Target, a DUF2290 domain-containing protein from Bacteroidota: MTINETYQEITSITQKIIENGLSIDEKWPNRSGTKISWQDQRDLSIALRNIPYSEKYNVLKNDRNFNFKMVDGALIQMMYEYNATGRNLISHRLAFFPSPTLERYDNAPEAYEEQYFGDSEFHDMIEKNVVAFPIRFDYNVDENMFTEIEHPYSHVTFGEYEYCRVPVNSPITPSIFINFILRNFYNYAFRTKGVFCEISESKFPNTITENESKVLHFNIV

Starting binder, a 63-residue minibinder: MSEEEKRYEEILKKVKEIFEKIKKKSKDADEDDEFELEYNLLILLSRLSRGDPSIKISYDDEE

Here is the predicted structure of the unmutated complex.
Amino acid sequence: MTINETYQEITSITQKIIENGLSIDEKWPNRSGTKISWQDQRDLSIALRNIPYSEKYNVLKNDRNFNFKMVDGALIQMMYEYNATGRNLISHRLAFFPSPTLERYDNAPEAYEEQYFGDSEFHDMIEKNVVAFPIRFDYNVDENMFTEIEHPYSHVTFGEYEYCRVPVNSPITPSIFINFILRNFYNYAFRTKGVFCEISESKFPNTITENESKVLHFNIV
Amino acid sequence: MSEEEKRYEEILKKVKEIFEKIKKKSKDADEDDEFELEYNLLILLSRLSRGDPSIKISYDDEE
């Protein structure tokens, strides 16, 4: 998948999210040289490493460091960096940051029963007793960051537990990432409104090692 | 037992192994954080069992 294909795919995703009313704040993708993201931005990841999740979320929200703020307050980031020709992916960061103020259904059933009973976008949270949790798909070609199994080139992390990296066989396309988020946390809209971003035929090459493929991993098909 | 049910049970076992690894590494973690992680991993397993066409959970794959 080239930089032009990635840019076009994020643009199409952005249009679908807006058209289906799934966001309350959004930015069209920005291409600056070999980077695609939500703006010409500085990287704040180091500044955010050692603060509580609620503070991290508020910094990202207030600075509008996201592609989308979803109707439930979740923030979505999609950032890709390519080599000079735009043919080879160097890194990506695909992140889902749920609002820290959402409650599980078990904790506040009456609020969910009054507001979201029936066909709301929060139906999955009621049905499954789910609170969304942070999810991040990271990829980087840098061999200095790589440690087989413990820090794969492509991996997913859940919550704030960076030491729990699960290998992913390849970098992830924007459409695969967004469909994963929609299927898991906005399933009602996914099933009933036809909110489905088309999966690109263009793919990234495998980066998983043989030993990493022998442990639990996410396999992009 | 169907092949799909067998795969689901194997995936559930592997997810529980990840959870135990996390509990072992985070001995000093708050009990509430541990509960949220276990809950989130079980939910992830449940949602992936719905059959994502693009993302599969795999392990010990000779292919």
């Amino acid at each position: 998948m080239t930089i032009n294909e990635t840019y076009q795919e994020i643009t199409s995703i952005t249009q679908k999210i807006i058209e289906n009313g799934l966001s309350i704040d959004e930015k069209w993708p920005n291409r600056s040289g070999t980077k695609i993201s939500w703006q010409d931005q500085r990287d704040l990841s180091i500044a955010l490493r050692n603060i509580p999740y609620s503070e991290k979320y508020n910094v990202l929200k207030n600075d509008r460091n996201f592609n989308f703020k979803m109707v439930d307050g979740a923030l979505i980031q999609m950032m890709y960096e390519y080599n000079a020709t735009g043919r080879n992916l160097i890194s990506h960061r695909l992140a889902f940051f749920p609002s820290p103020t959402l409650e599980r259904y078990d904790n506040a059933p009456e609020a969910y029963e009054e507001q979201y009973f029936g066909d709301s976008e929060f139906h999955d949270m009621i049905e499954k007793n789910v609170v969304a949790f942070p999810i991040r798909f990271d990829y980087n070609v840098d061999e200095n960051m790589f440690t087989e199994i413990e820090h794969p080139y492509s991996h997913v992390t859940f919550g704030e537990y960076e030491y729990c990296r699960v290998p992913v066989n390849s970098p992830i396309t924007p459409s695969i990432f967004i469909n994963f988020i929609l299927r898991n946390f906005y399933n009602y809209a996914f099933r009933t409104k036809g909110v489905f971003c088309e999966i690109s035929e263009s793919k990234f090459p495998n980066t998983i090692t043989e030993n990493e493929s022998k442990v639990l991993h996410f396999n992009i098909v | 037992m169907s092949e799909e049910e067998k795969r689901y049970e194997e995936i559930l076992k592997k997810v529980k192994e990840i959870f135990e690894k996390i509990k072992k590494k985070s001995k000093d973690a708050d009990e509430d954080d541990e509960f949220e992680l276990e809950y989130n991993l079980l939910i992830l397993l449940s949602r992936l069992s719905r059959g994502d066409p693009s993302i599969k959970i795999s392990y010990d794959d000779e292919e």

The target site comprised a hydrophobic face (F133, F158, F180, F218), a loop around Y161 and Y163, and an exposed strand edge running from H217. The binder laid two helices over the face and loop and paired its own strand with that edge. Below, residues numbered above 100 are the target's, and all others are the binder's.

All structures and binding changes were computed, reflecting how a structure prediction model rated each interface, and none was measured. Each variant was compared with the baseline, the best design up to that point.

## Variant 1: positions 34 and 58

E34→D with S58→V gave a predicted loss, and the starting design remained the baseline. E34 had grazed Y161, while S58 had paired backbones with H217. The variant could not be placed confidently, leaving the cause unclear.

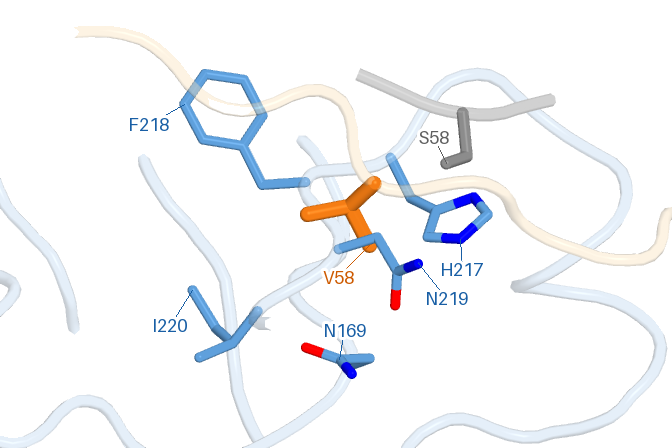
S58→V near target H217 and N219, overlaid on the earlier pose, with the old side chain gray, the new one orange and target residues blue. Throughout, dashed lines are the polar contacts of just the one model drawn; only those that persist from model to model count as bonds in the text.

## Variant 2: positions 21 and 22

K21→R and I22→V were favored by the calculation and entered the baseline. K21 had lacked a steady partner, whereas R21 hydrogen-bonded to the backbone of R165, a role suited to arginine's long reach and multiple donors. V22 kept contact with C164 and traded Y163 for Y161. Either substitution could have helped.

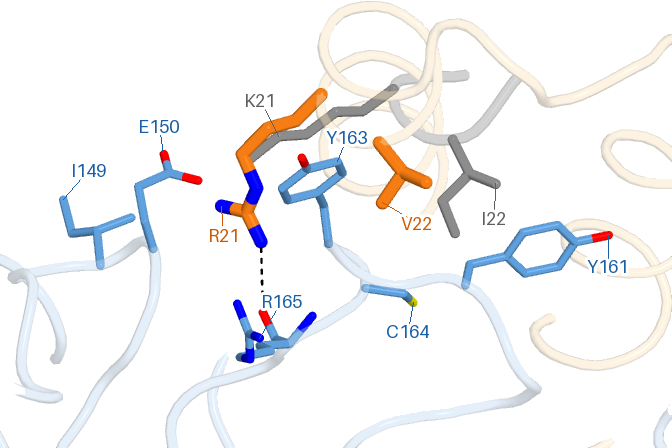
K21→R and I22→V beside target Y161, Y163, C164 and R165.

## Variant 3: positions 34, 47 and 57

E34→V, R47→H and I57→L brought a predicted gain and were carried forward. V34 set a nonpolar side chain against Y161, which glutamate had only brushed, and L57 reached F218 as well as L216. H47 rested on N129, giving up arginine's hydrogen bonds to the backbones of N129 and N184. Added hydrophobic packing plausibly outweighed those bonds.

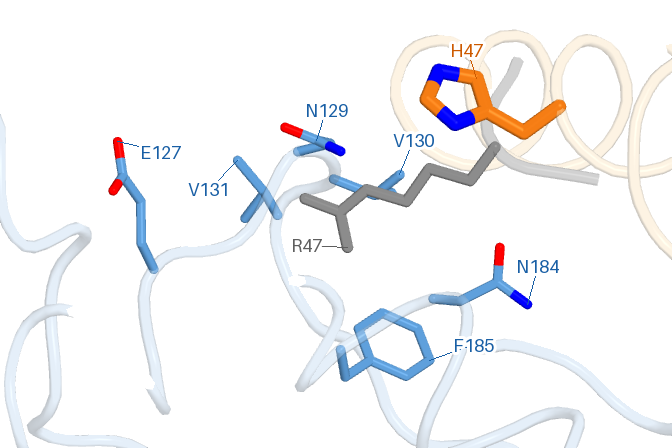
R47→H near target N129, V130 and N184.

## Variant 4: position 57

L57→Q was strongly disfavored and was discarded. Leucine had lain against L216 and F218, and glutamine yielded no reliable pose. A polar amide probably suited this greasy patch poorly.

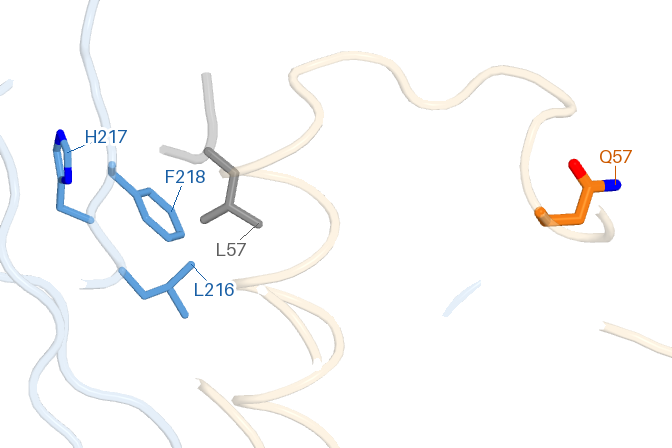
L57→Q by target L216 and F218, overlaid on the earlier pose.

## Variant 5: position 54

The calculation favored S54→E, which joined the baseline. Glutamate preserved serine's contact with I176 and backbone bond to V221, while adding packing on I199 and a salt bridge to R183. Its length and negative charge likely explained the improvement.

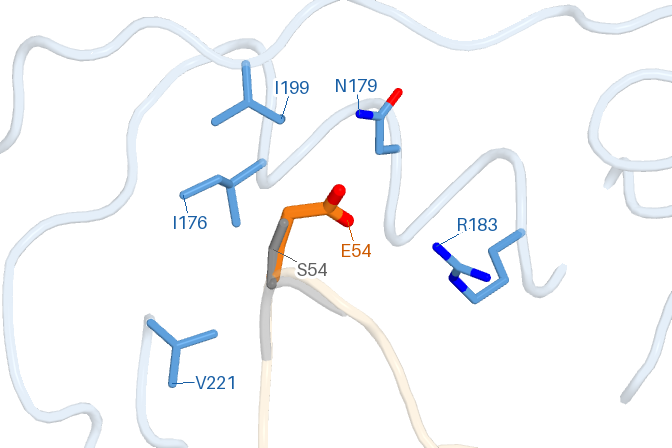
S54→E among target I176, R183, I199 and V221.

## Variant 6: positions 56, 59 and 62

K56→L, Y59→M and E62→P produced a large predicted loss, so none was kept. K56 had paired with the backbone of N219 and touched V221, Y59 had covered L216, and E62 had skimmed K214. With no trustworthy pose, the loss could not be traced to one substitution.

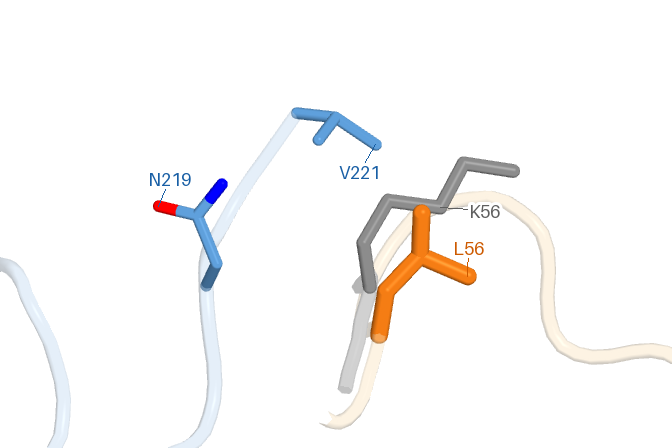
K56→L beside target N219 and V221.

## Variant 7: position 21

A large predicted loss followed R21→F, and arginine stayed. R21 had by then been hydrogen-bonding to the backbones of both Y163 and R165. Phenylalanine's side chain cannot donate such bonds, which may explain why no confident complex emerged.

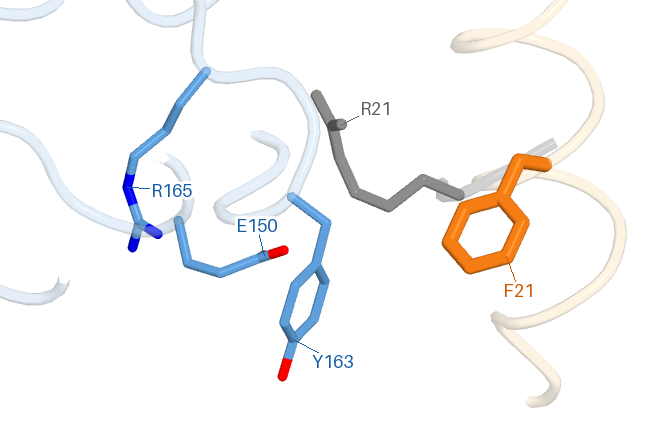
R21→F near target Y163 and R165, overlaid on the earlier pose.

## Variant 8: position 48

L48→V registered a predicted gain and became part of the baseline. The smaller valine still touched F180 but no longer F218, while binder I18 picked up V166. The helices may have settled differently, though the contacts offered no clear explanation.

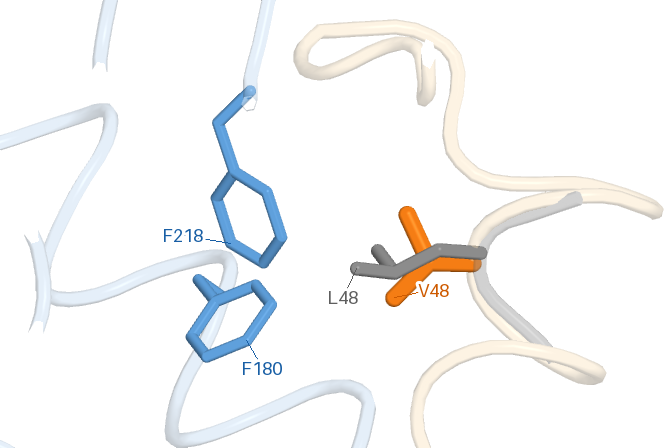
L48→V beside target F180 and F218.

## Variant 9: position 18

I18→A was heavily disfavored and was dropped. Isoleucine had nestled against C164 and V166, and the alanine variant had no dependable pose. A lone methyl group was probably too small to fill that space.

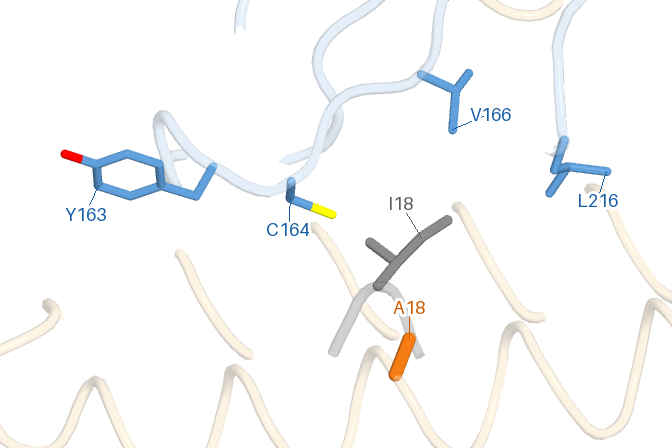
I18→A near target C164 and V166, overlaid on the earlier pose.

## Variant 10: positions 52 and 58

D52→M with S58→G led to a large predicted loss, leaving the baseline unchanged. M52 touched F180 and R183 but could not form aspartate's salt bridge to R183. G58 kept the backbone bonds to H217 while losing the packing against it. Elsewhere, I18 lost C164 and V166, and L41 lost F133, suggesting a wider loosening.

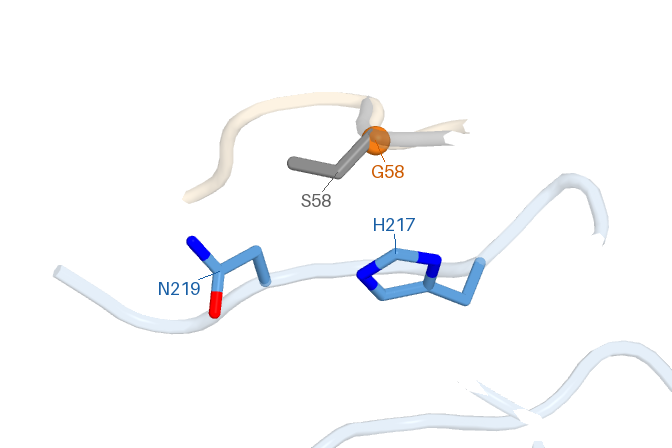
S58→G beside target H217 and N219.

## Variant 11: positions 34, 47, 58 and 59

The calculation strongly disfavored V34→N, H47→S, S58→Q and Y59→M together, and the set was rejected. The original residues had touched Y161, N129, H217 and L216, respectively. No convincing pose remained. Making position 34 polar and removing the ring at 59 were both plausible costs.

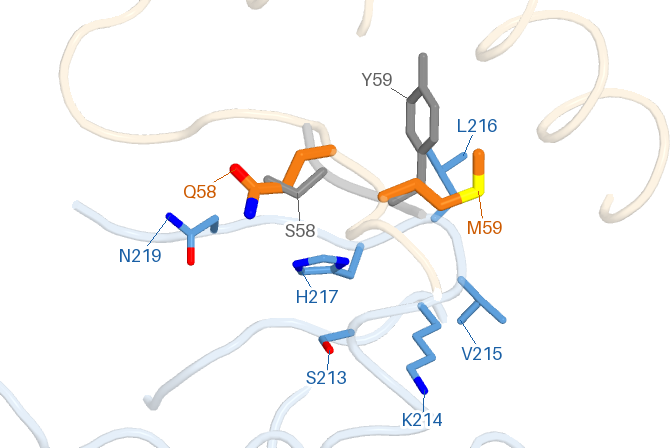
S58→Q and Y59→M near target L216 and H217.

## Variant 12: positions 29, 52, 59 and 60

A29→E, D52→F, Y59→H and D60→E came with a large predicted loss and were not retained. A29 had sat against Y161, D52 had paired charges with R183, Y59 had contacted L216, and D60 had bonded to the backbone of K214. The pose became uncertain, and the individual effects could not be separated.

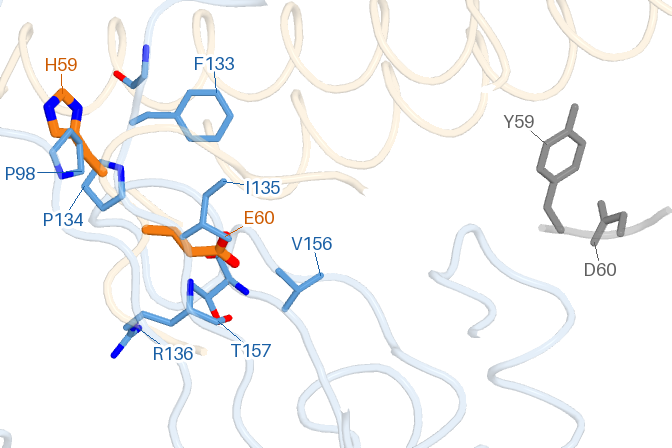
Y59→H and D60→E, overlaid on the earlier pose, with target F133, I135 and R136 drawn.

## Variant 13: positions 26 and 51

S26→Y and G51→Y were sharply disfavored, so the baseline stood. S26 had only grazed Y161 and Y163, and G51 had no lasting target contact. The old contacts did not explain why the pose became unreliable, although glycine often permits loop turns that larger residues strain.

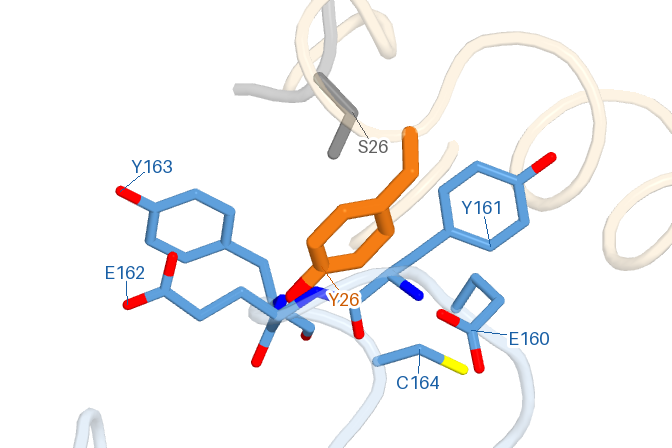
S26→Y near target Y161, E162 and Y163, overlaid on the earlier pose.

## Variant 14: positions 40, 47, 52 and 60

N40→W, H47→K, D52→Q and D60→T left predicted binding about level and were not adopted. W40 touched V130, V131 and F133, just as asparagine had. K47 gained a salt bridge to E127, while Q52 lost the one to R183 but hydrogen-bonded to N184. T60 let go of K214. These exchanges may have roughly cancelled.

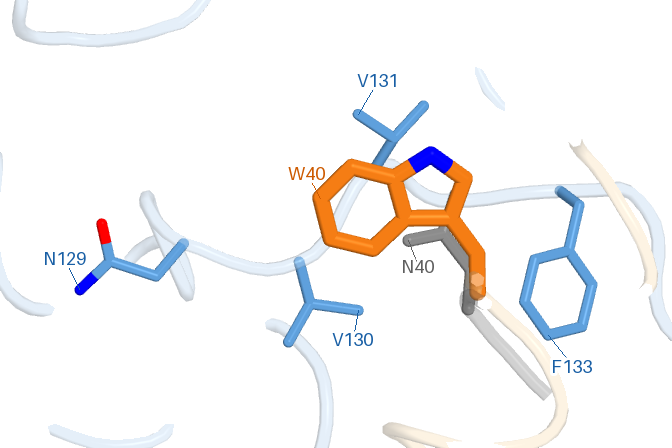
N40→W beside target V130, V131 and F133.

## Variant 15: positions 41, 44, 45 and 60

For L41→Y, L44→M, L45→D and D60→V, the result was a large predicted loss, and all were set aside. The leucines had together covered F133, F158, F180 and F218, and D60 had bonded to K214. No confident pose was found. Disturbing that hydrophobic layer, particularly with a charge at 45, was a likely cause.

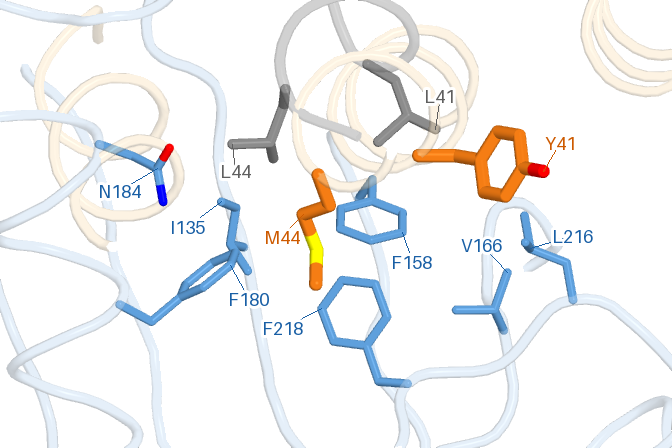
L41→Y and L44→M near target F158, F180 and F218, overlaid on the earlier pose.

## Variant 16: positions 45 and 59

L45→W with Y59→Q was strongly disfavored and went no further. L45 had rested on F218 and Y59 on L216, and the variant had no credible placement. Tryptophan may have crowded the interface, or glutamine may have covered L216 poorly.

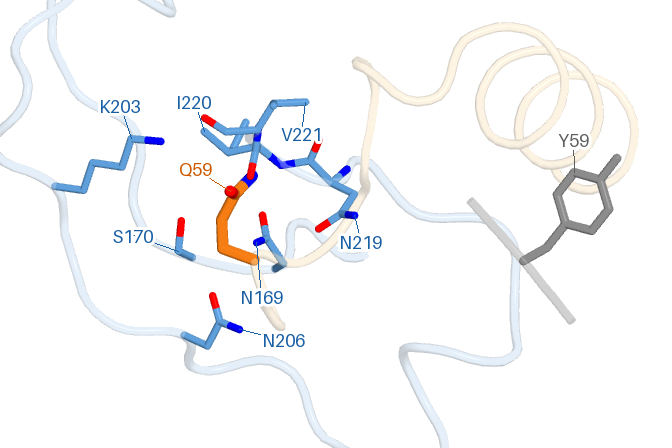
Y59→Q, overlaid on the earlier pose, with target N219, I220 and V221 drawn.

## Variant 17: positions 26, 43, 58 and 60

S26→Y, I43→N, S58→G and D60→V yielded a predicted gain and formed the new baseline. Unlike serine, Y26 lay firmly against Y161 and Y163 and hydrogen-bonded to the backbones of E162 and Y163. N43 released V130 and V60 released K214, while G58 maintained the strand pairing with H217. Binder H47 also gained a hydrogen bond to N184.

The new contacts made Y26 a plausible contributor, though it was not tested alone. Y26, G58 and V60 had each appeared in disfavored variants, showing that a combination's outcome need not apply to its members.

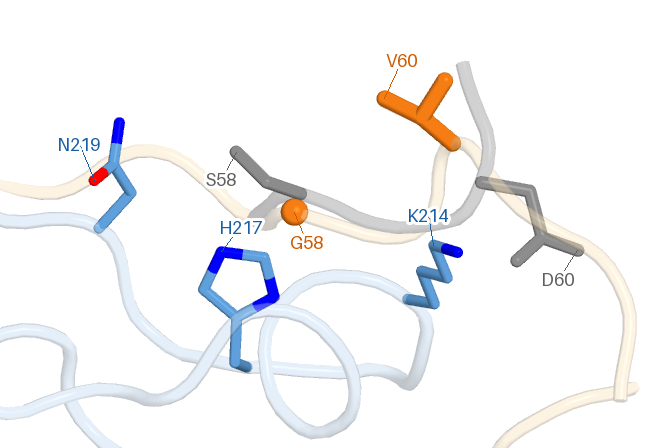
S58→G and D60→V near target K214, H217 and N219.

## The resulting design

Variant 17 was the best overall, with a confidently modelled interface and a large predicted gain over the start: MSEEEKRYEEILKKVKEIFERVKKKYKDADEDDVFELEYNLLNLLSHVSRGDPEIKLGYVDEE

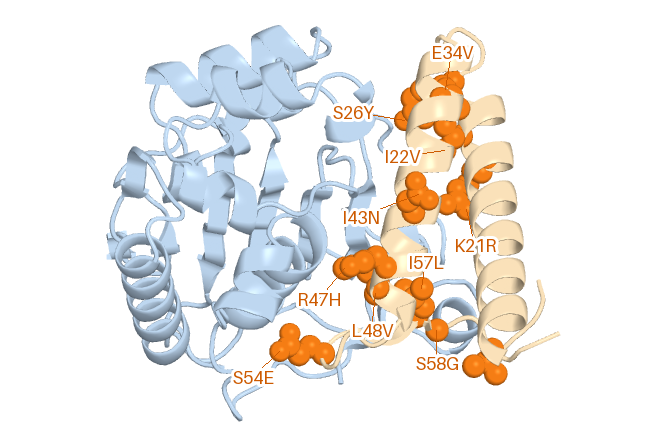
The final complex, with the target pale blue, the binder pale orange and side chains differing from the start as orange spheres.

## What the target wanted

The predictions favored substantial aliphatic side chains at binder positions 18, against C164 and V166, and 57, against F218. L37, L41, L44, L45 and I55 covered the hydrophobic face, although none was tested alone. Position 48 did better with valine than leucine.

Polar contacts were favored at the rim: arginine at 21 for the backbone of Y163 and R165, and glutamate at 54 beside R183. The favored combinations also surrounded Y161 with V22, Y26 and V34. Along the strand edge, positions 54, 56 and 58 paired through their backbones, with glycine sufficient at 58.

The clearest things to avoid were shrinking I18, making L57 polar and replacing R21 with a nonpolar ring. Substituting L45 or Y59 always accompanied a large predicted loss, though only in combinations, so the predictions more tentatively favored keeping both.